User: What is the target, and what is its site like?

Reply: It is phosphinothricin N-acetyltransferase, possibly just one domain. The site spans helices, strands and loops, mixing hydrophobic and polar residues. Every structure and binding outcome here is computed, not measured.

User: The target is: MGKQLLEAIIKESEAKGFWTLTAGIFPENIPSLRLHQSVGFRKVGIRQRIGKLNGVWRDVILLERRSQIVGID

The starting 91-residue minibinder is: MSAEEILEALRRGEIVRLPKARSAEEAVRRGREILELLASRGITDMVIALRDEEDSITIRLVPESRVAELEEQGYVALRLSDDGDTFVIIG

What does Leu50 to Asn do?

Reply: Leu50 sits in the binder's second strand, and its contacts are unknown because the starting design has no reliable pose. The variant ranks lower. It cannot be placed reliably either, so contacts offer no explanation.

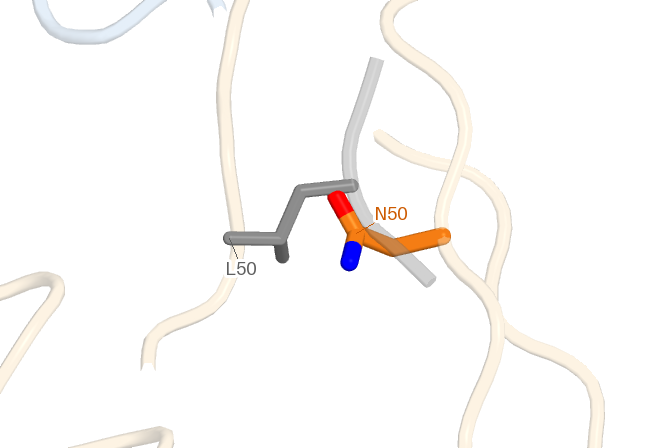
Leu50 to Asn is overlaid with the old side chain gray and the new orange; target residues, blue elsewhere, are too distant to draw. In every panel, a dashed line is a polar contact in that particular model; a bond that most other predictions lack is treated as absent in the text.

User: And Phe87 to Asn, in the fifth strand?

Reply: Phe87 has no dependable contacts yet. The ranking hardly moves. Asn87 forms a backbone hydrogen bond with target Thr22, but the start remains the parent, the running best on which each step builds.

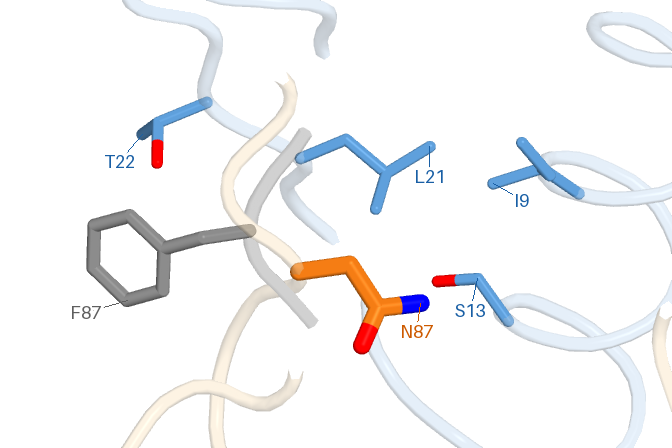
Phe87 to Asn is shown with target Ile9, Ser13, Leu21 and Thr22.

User: What about Ile89 to Asn?

Reply: Ile89, on the same strand, also lacks defined partners. Predicted binding is about the same, and the pose stays uncertain.

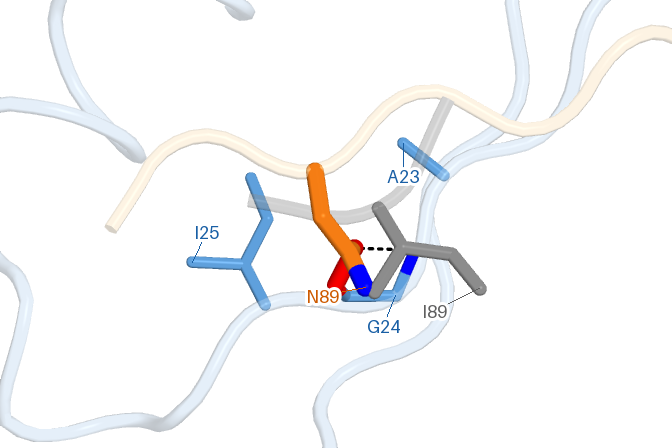
Ile89 to Asn appears with target Ala23, Gly24 and Ile25.

User: How does Leu50 to Tyr fare?

Reply: With the leucine's contacts still unknown, this substitution is predicted to impair binding. No clear pose emerges. Since Asn and Tyr both fall short, the position may prefer an aliphatic side chain.

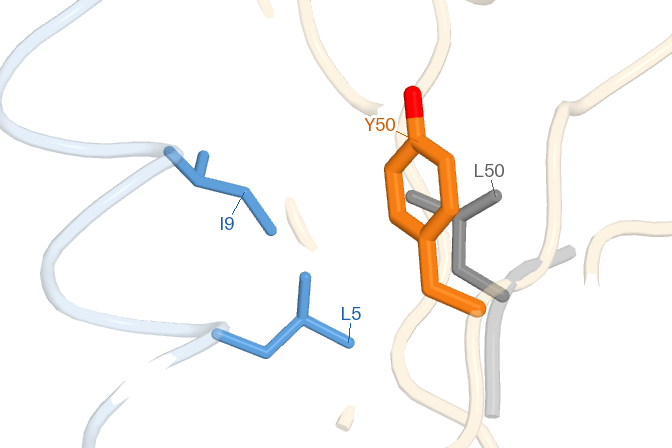
Leu50 to Tyr appears with target Leu5 and Ile9.

User: And Val28 to His?

Reply: Val28, in the binder's second helix, has no established contacts. The variant is a poorer predicted binder. Its placement is unresolved, leaving the cause unclear.

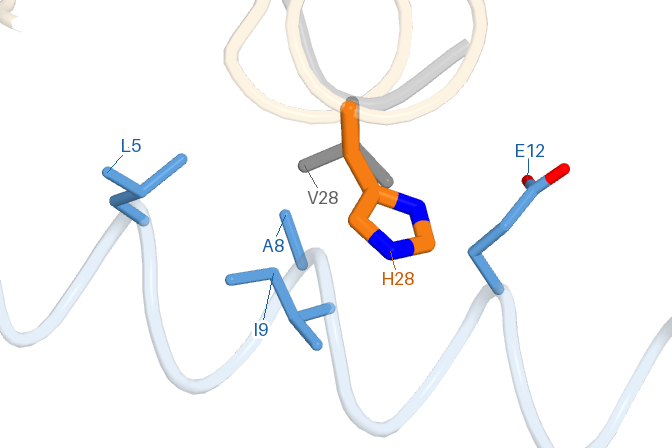
Val28 to His is shown with target Leu5, Ala8, Ile9 and Glu12.

User: What about Glu71 to Ile?

Reply: Glu71, in the third helix, likewise has no assignable partners. This step ranks far higher and becomes the parent. Ile71 rests against target Phe26. Replacing a charge with hydrocarbon beside an aromatic ring plausibly helps settle the binder.

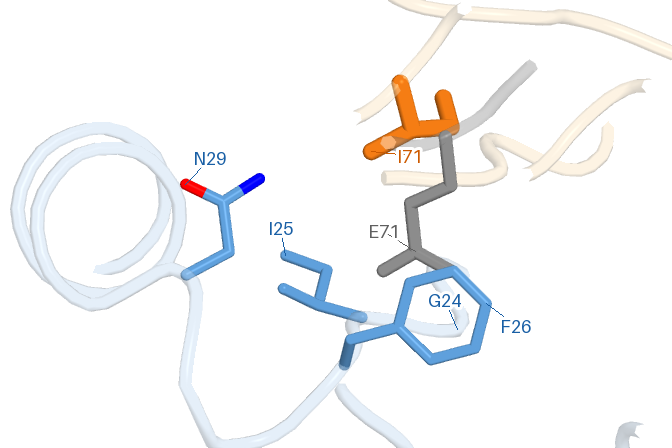
Glu71 to Ile appears with target Ile25, Phe26 and Asn29.

User: What happens with Val76 to Trp?

Reply: Val76, in the fourth strand, contacts target Leu5. The variant is expected to be a weaker binder. Trp instead meets target Gly2, Leu6, Leu35 and His36, suggesting that its bulk reaches farther at the expense of fit.

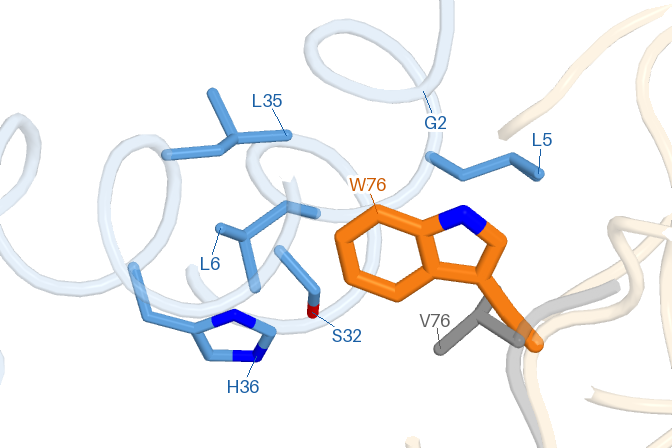
Val76 to Trp appears with target Gly2, Leu5, Leu6, Leu35 and His36.

User: And Glu53 to Arg?

Reply: This loop glutamate makes no consistent target contact. The ranking is essentially unchanged. Arg finds no steady partner either, probably explaining why charge reversal matters little, although binder Glu25 gains contact with target Ala8.

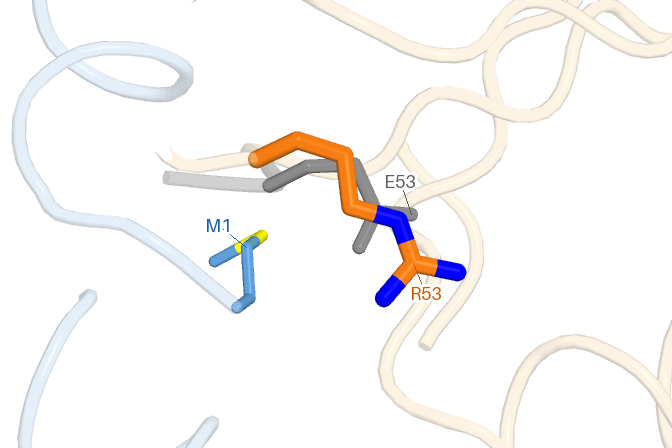
Glu53 to Arg is shown with target Met1.

User: What does Thr86 to Met do?

Reply: Thr86, in a loop, lies against target Phe18. Predicted binding holds level. Met touches the same ring, so its extra length apparently adds little.

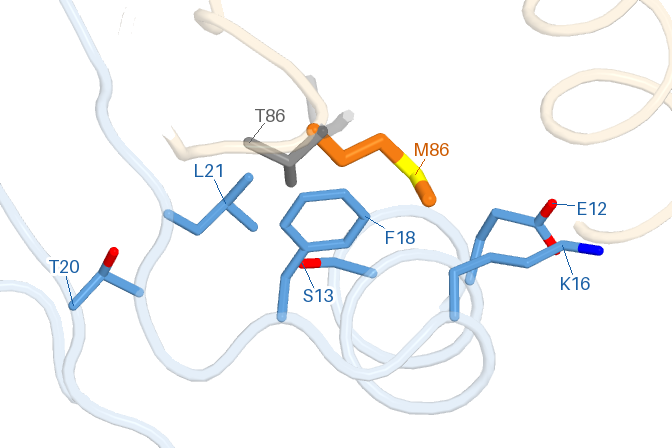
Thr86 to Met appears with target Lys16, Phe18 and Thr20.

User: How about Glu25 to Gln?

Reply: Glu25, in the second helix, grazes target Ala8 and Lys11. The variant ranks alongside the parent. Gln contacts target Lys11 and hydrogen-bonds to Glu12, perhaps only replacing similar bonds to water.

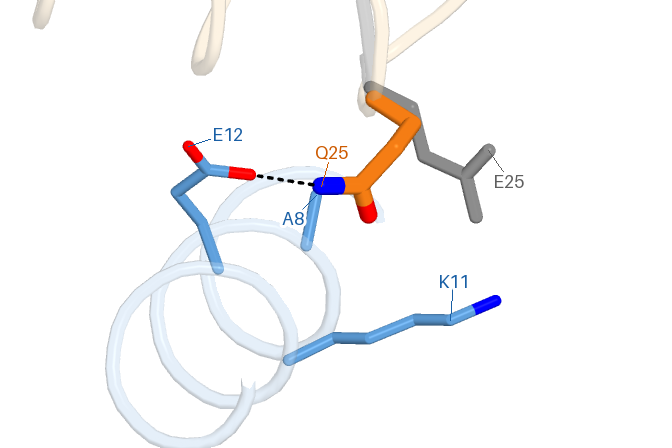
Glu25 to Gln appears with target Ala8, Lys11 and Glu12.

User: And Gly91 to Leu, at the binder's C-terminus?

Reply: The glycine backbone hydrogen-bonds to target Gly24 and Asn29. This substitution is predicted to impair binding. Leu bonds to the backbones of target Gly24 and Phe26 and touches Ile25 and His36, but drops the Asn29 bond. Binder Ala68 and Ile89 also lose target Phe26 and His36, respectively, so accommodating Leu may disturb neighboring packing.

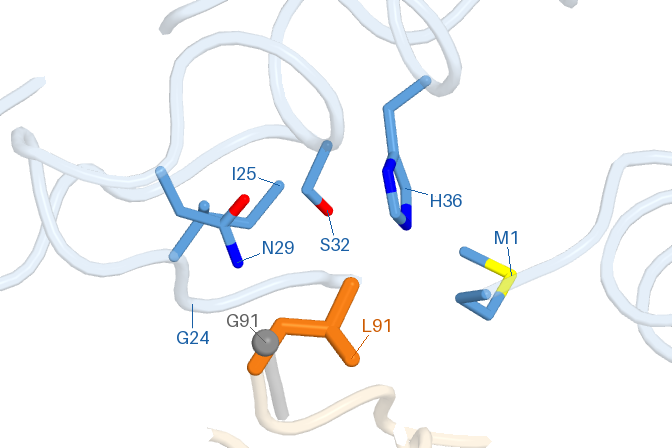
Gly91 to Leu is shown with target Gly24, Ile25, Asn29 and His36.

User: What about Leu78 to Ile?

Reply: Leu78, in the fourth strand, meets target Ile9. The prediction barely changes. Ile keeps that contact, as its similar size and chemistry would suggest.

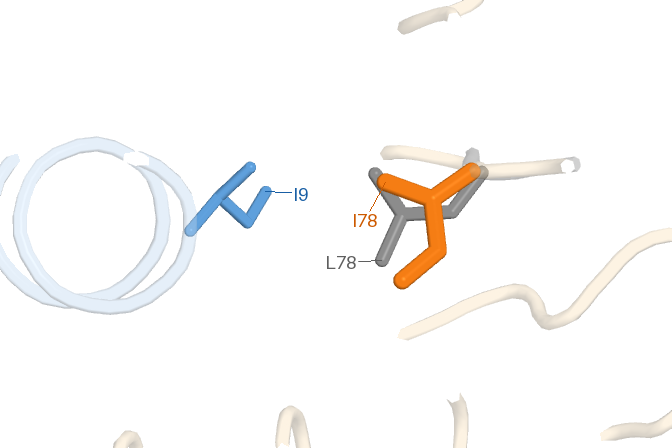
Leu78 to Ile appears with target Ile9.

User: How does Phe87 to Lys fare?

Reply: In this parent, Phe87 lies against target Ile9 and Glu12. The variant ranks lower. Lys only brushes target Thr22. Binder Val88 and Ile90 gain backbone bonds, but binder Ala68, Thr86 and Ile89 lose packing. With the interface now defined, removing the ring probably shifts the strand.

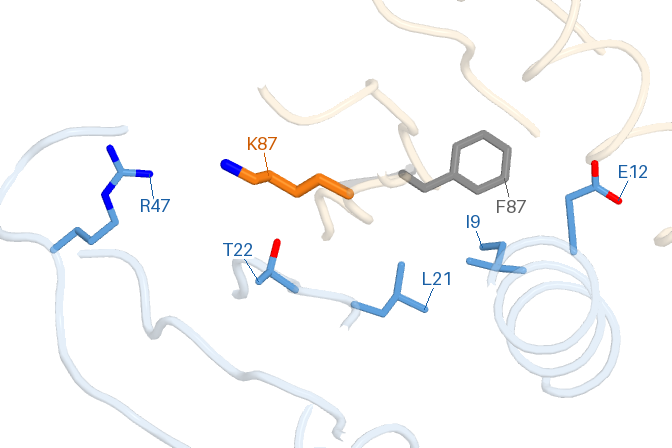
Phe87 to Lys appears with target Ile9, Glu12, Leu21 and Thr22.

User: And Gly91 to Gln?

Reply: Gly91 again offers backbone bonds to target Gly24 and Asn29. This step is predicted to improve binding and becomes the parent. Gln keeps both bonds, touches target Met1 and Ser32, and hydrogen-bonds to Ser32. Unlike Leu, its amide seems to suit this polar spot without disrupting other contacts.

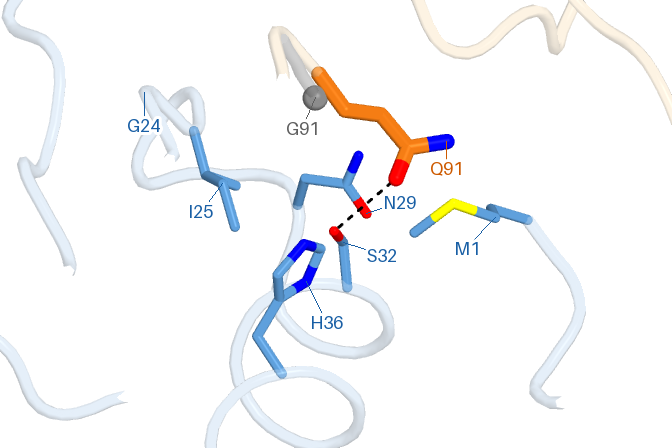
Gly91 to Gln is shown with target Met1, Gly24, Asn29 and Ser32.

User: What does Ile89 to Tyr do?

Reply: Ile89 nestles among target Ile9, Ala23 and Phe41, with backbone bonds to Thr22 and Gly24. The variant is a poorer predicted binder. Tyr merely skims target Gly24, and binder Gln91 loses target Met1. The ring is probably too large for the space.

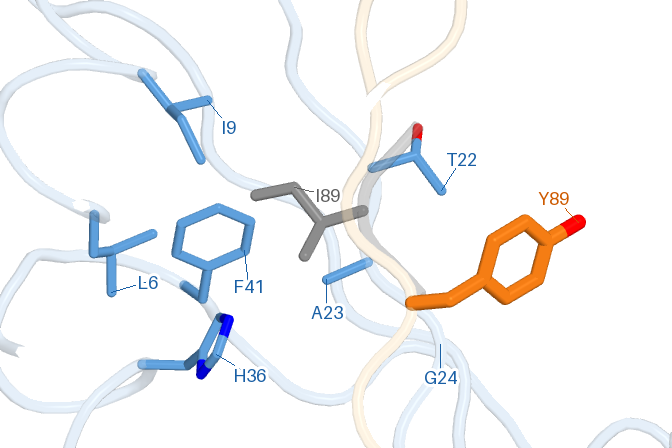
Ile89 to Tyr appears with target Ile9, Ala23, Gly24 and Phe41.

User: And Ile89 to Trp?

Reply: Starting from those same isoleucine contacts, this variant ranks far lower. Trp keeps the backbone bonds, touches target Met1, Leu5, Ile9 and Ala23, and hydrogen-bonds to His36, but leaves Phe41. Binder Asp52, Ala68 and Ile71 lose target Gly2, Leu53 and Phe26, respectively. Its bulk may pry apart other parts of the interface.

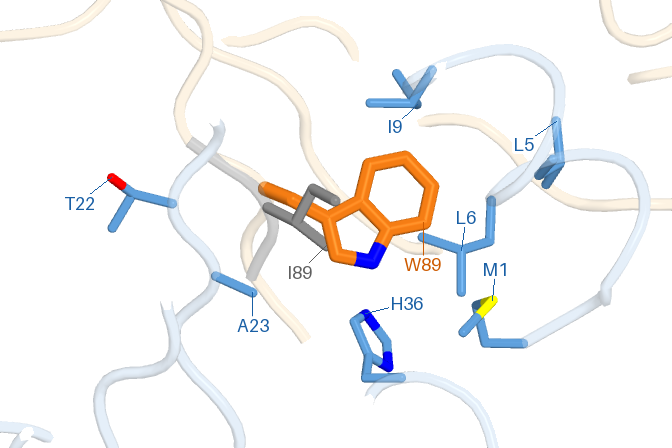
Ile89 to Trp appears with target Met1, Leu5, Ile9, Ala23 and His36.

User: What about Thr86 to Gly?

Reply: Thr86 now hydrogen-bonds to the backbone of target Thr20. The variant is expected to be a stronger binder and becomes the parent. Gly only grazes target Ser13, Phe18 and Thr20, but binder Leu80 gains target Phe18, while binder Asp85 gains packing and a backbone bond with target Trp19. Flexibility that Thr and Met lack may let these neighbors settle.

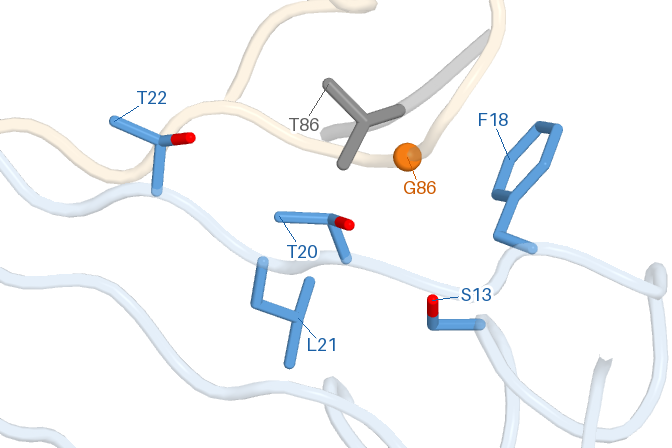
Thr86 to Gly is shown with target Ser13, Phe18 and Thr20.

User: And Leu78 to Phe?

Reply: Leu78 still contacts target Ile9. Predicted binding stays about level. Phe touches Ile9 only lightly. Binder Ala24 gains target Gln4, and binder Asp52 and Ile57 gain target Leu5, while binder Leu80 loses target Phe18. These changes may cancel out.

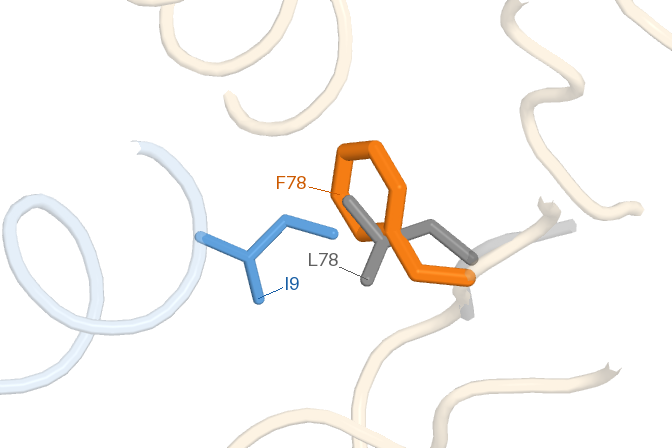
Leu78 to Phe appears with target Ile9.

User: Which design is best overall?

Reply: The one carrying Glu71 to Ile, Gly91 to Gln and Thr86 to Gly, which ranks far higher than the start and has a confidently predicted interface.

Its sequence is: MSAEEILEALRRGEIVRLPKARSAEEAVRRGREILELLASRGITDMVIALRDEEDSITIRLVPESRVAELIEQGYVALRLSDDGDGFVIIQ

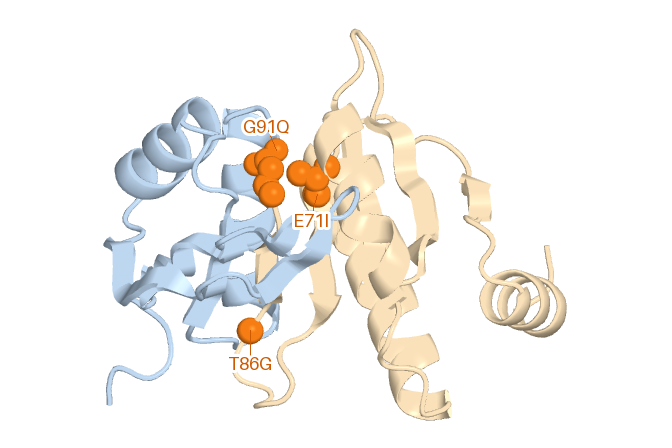
The final complex shows the target in pale blue and the binder in pale orange, with side chains that differ from the start as orange spheres.

User: What does this target want from a binder?

Reply: The predictions favor a binder strand and flanking loops that pair, backbone to backbone, with target Trp19, Thr20, Thr22 and Gly24. Along it, aromatic Phe87 covers target Ile9, Phe18 and Leu21, and compact, hydrophobic Ile89 fits against target Ile9, Ala23 and Phe41. Flexible Gly86 suits one end, and polar Gln91, bonding to target Ser32, suits the other.

Beyond the strand, they favor hydrophobic Ile71 against target Phe26, and modest aliphatic side chains at binder positions 28, 50 and 76 facing the target's N-terminal stretch. Binder Arg32 and Glu72 form modelled salt bridges with target Glu12 and Arg58, though no step tests them.

The predictions disfavor large aromatics at binder positions 76 and 89, Lys at 87, Leu at 91, Glu at 71, His at 28, and Asn or Tyr at 50. Above all, they favor side chains that fit locally while preserving the contacts around them.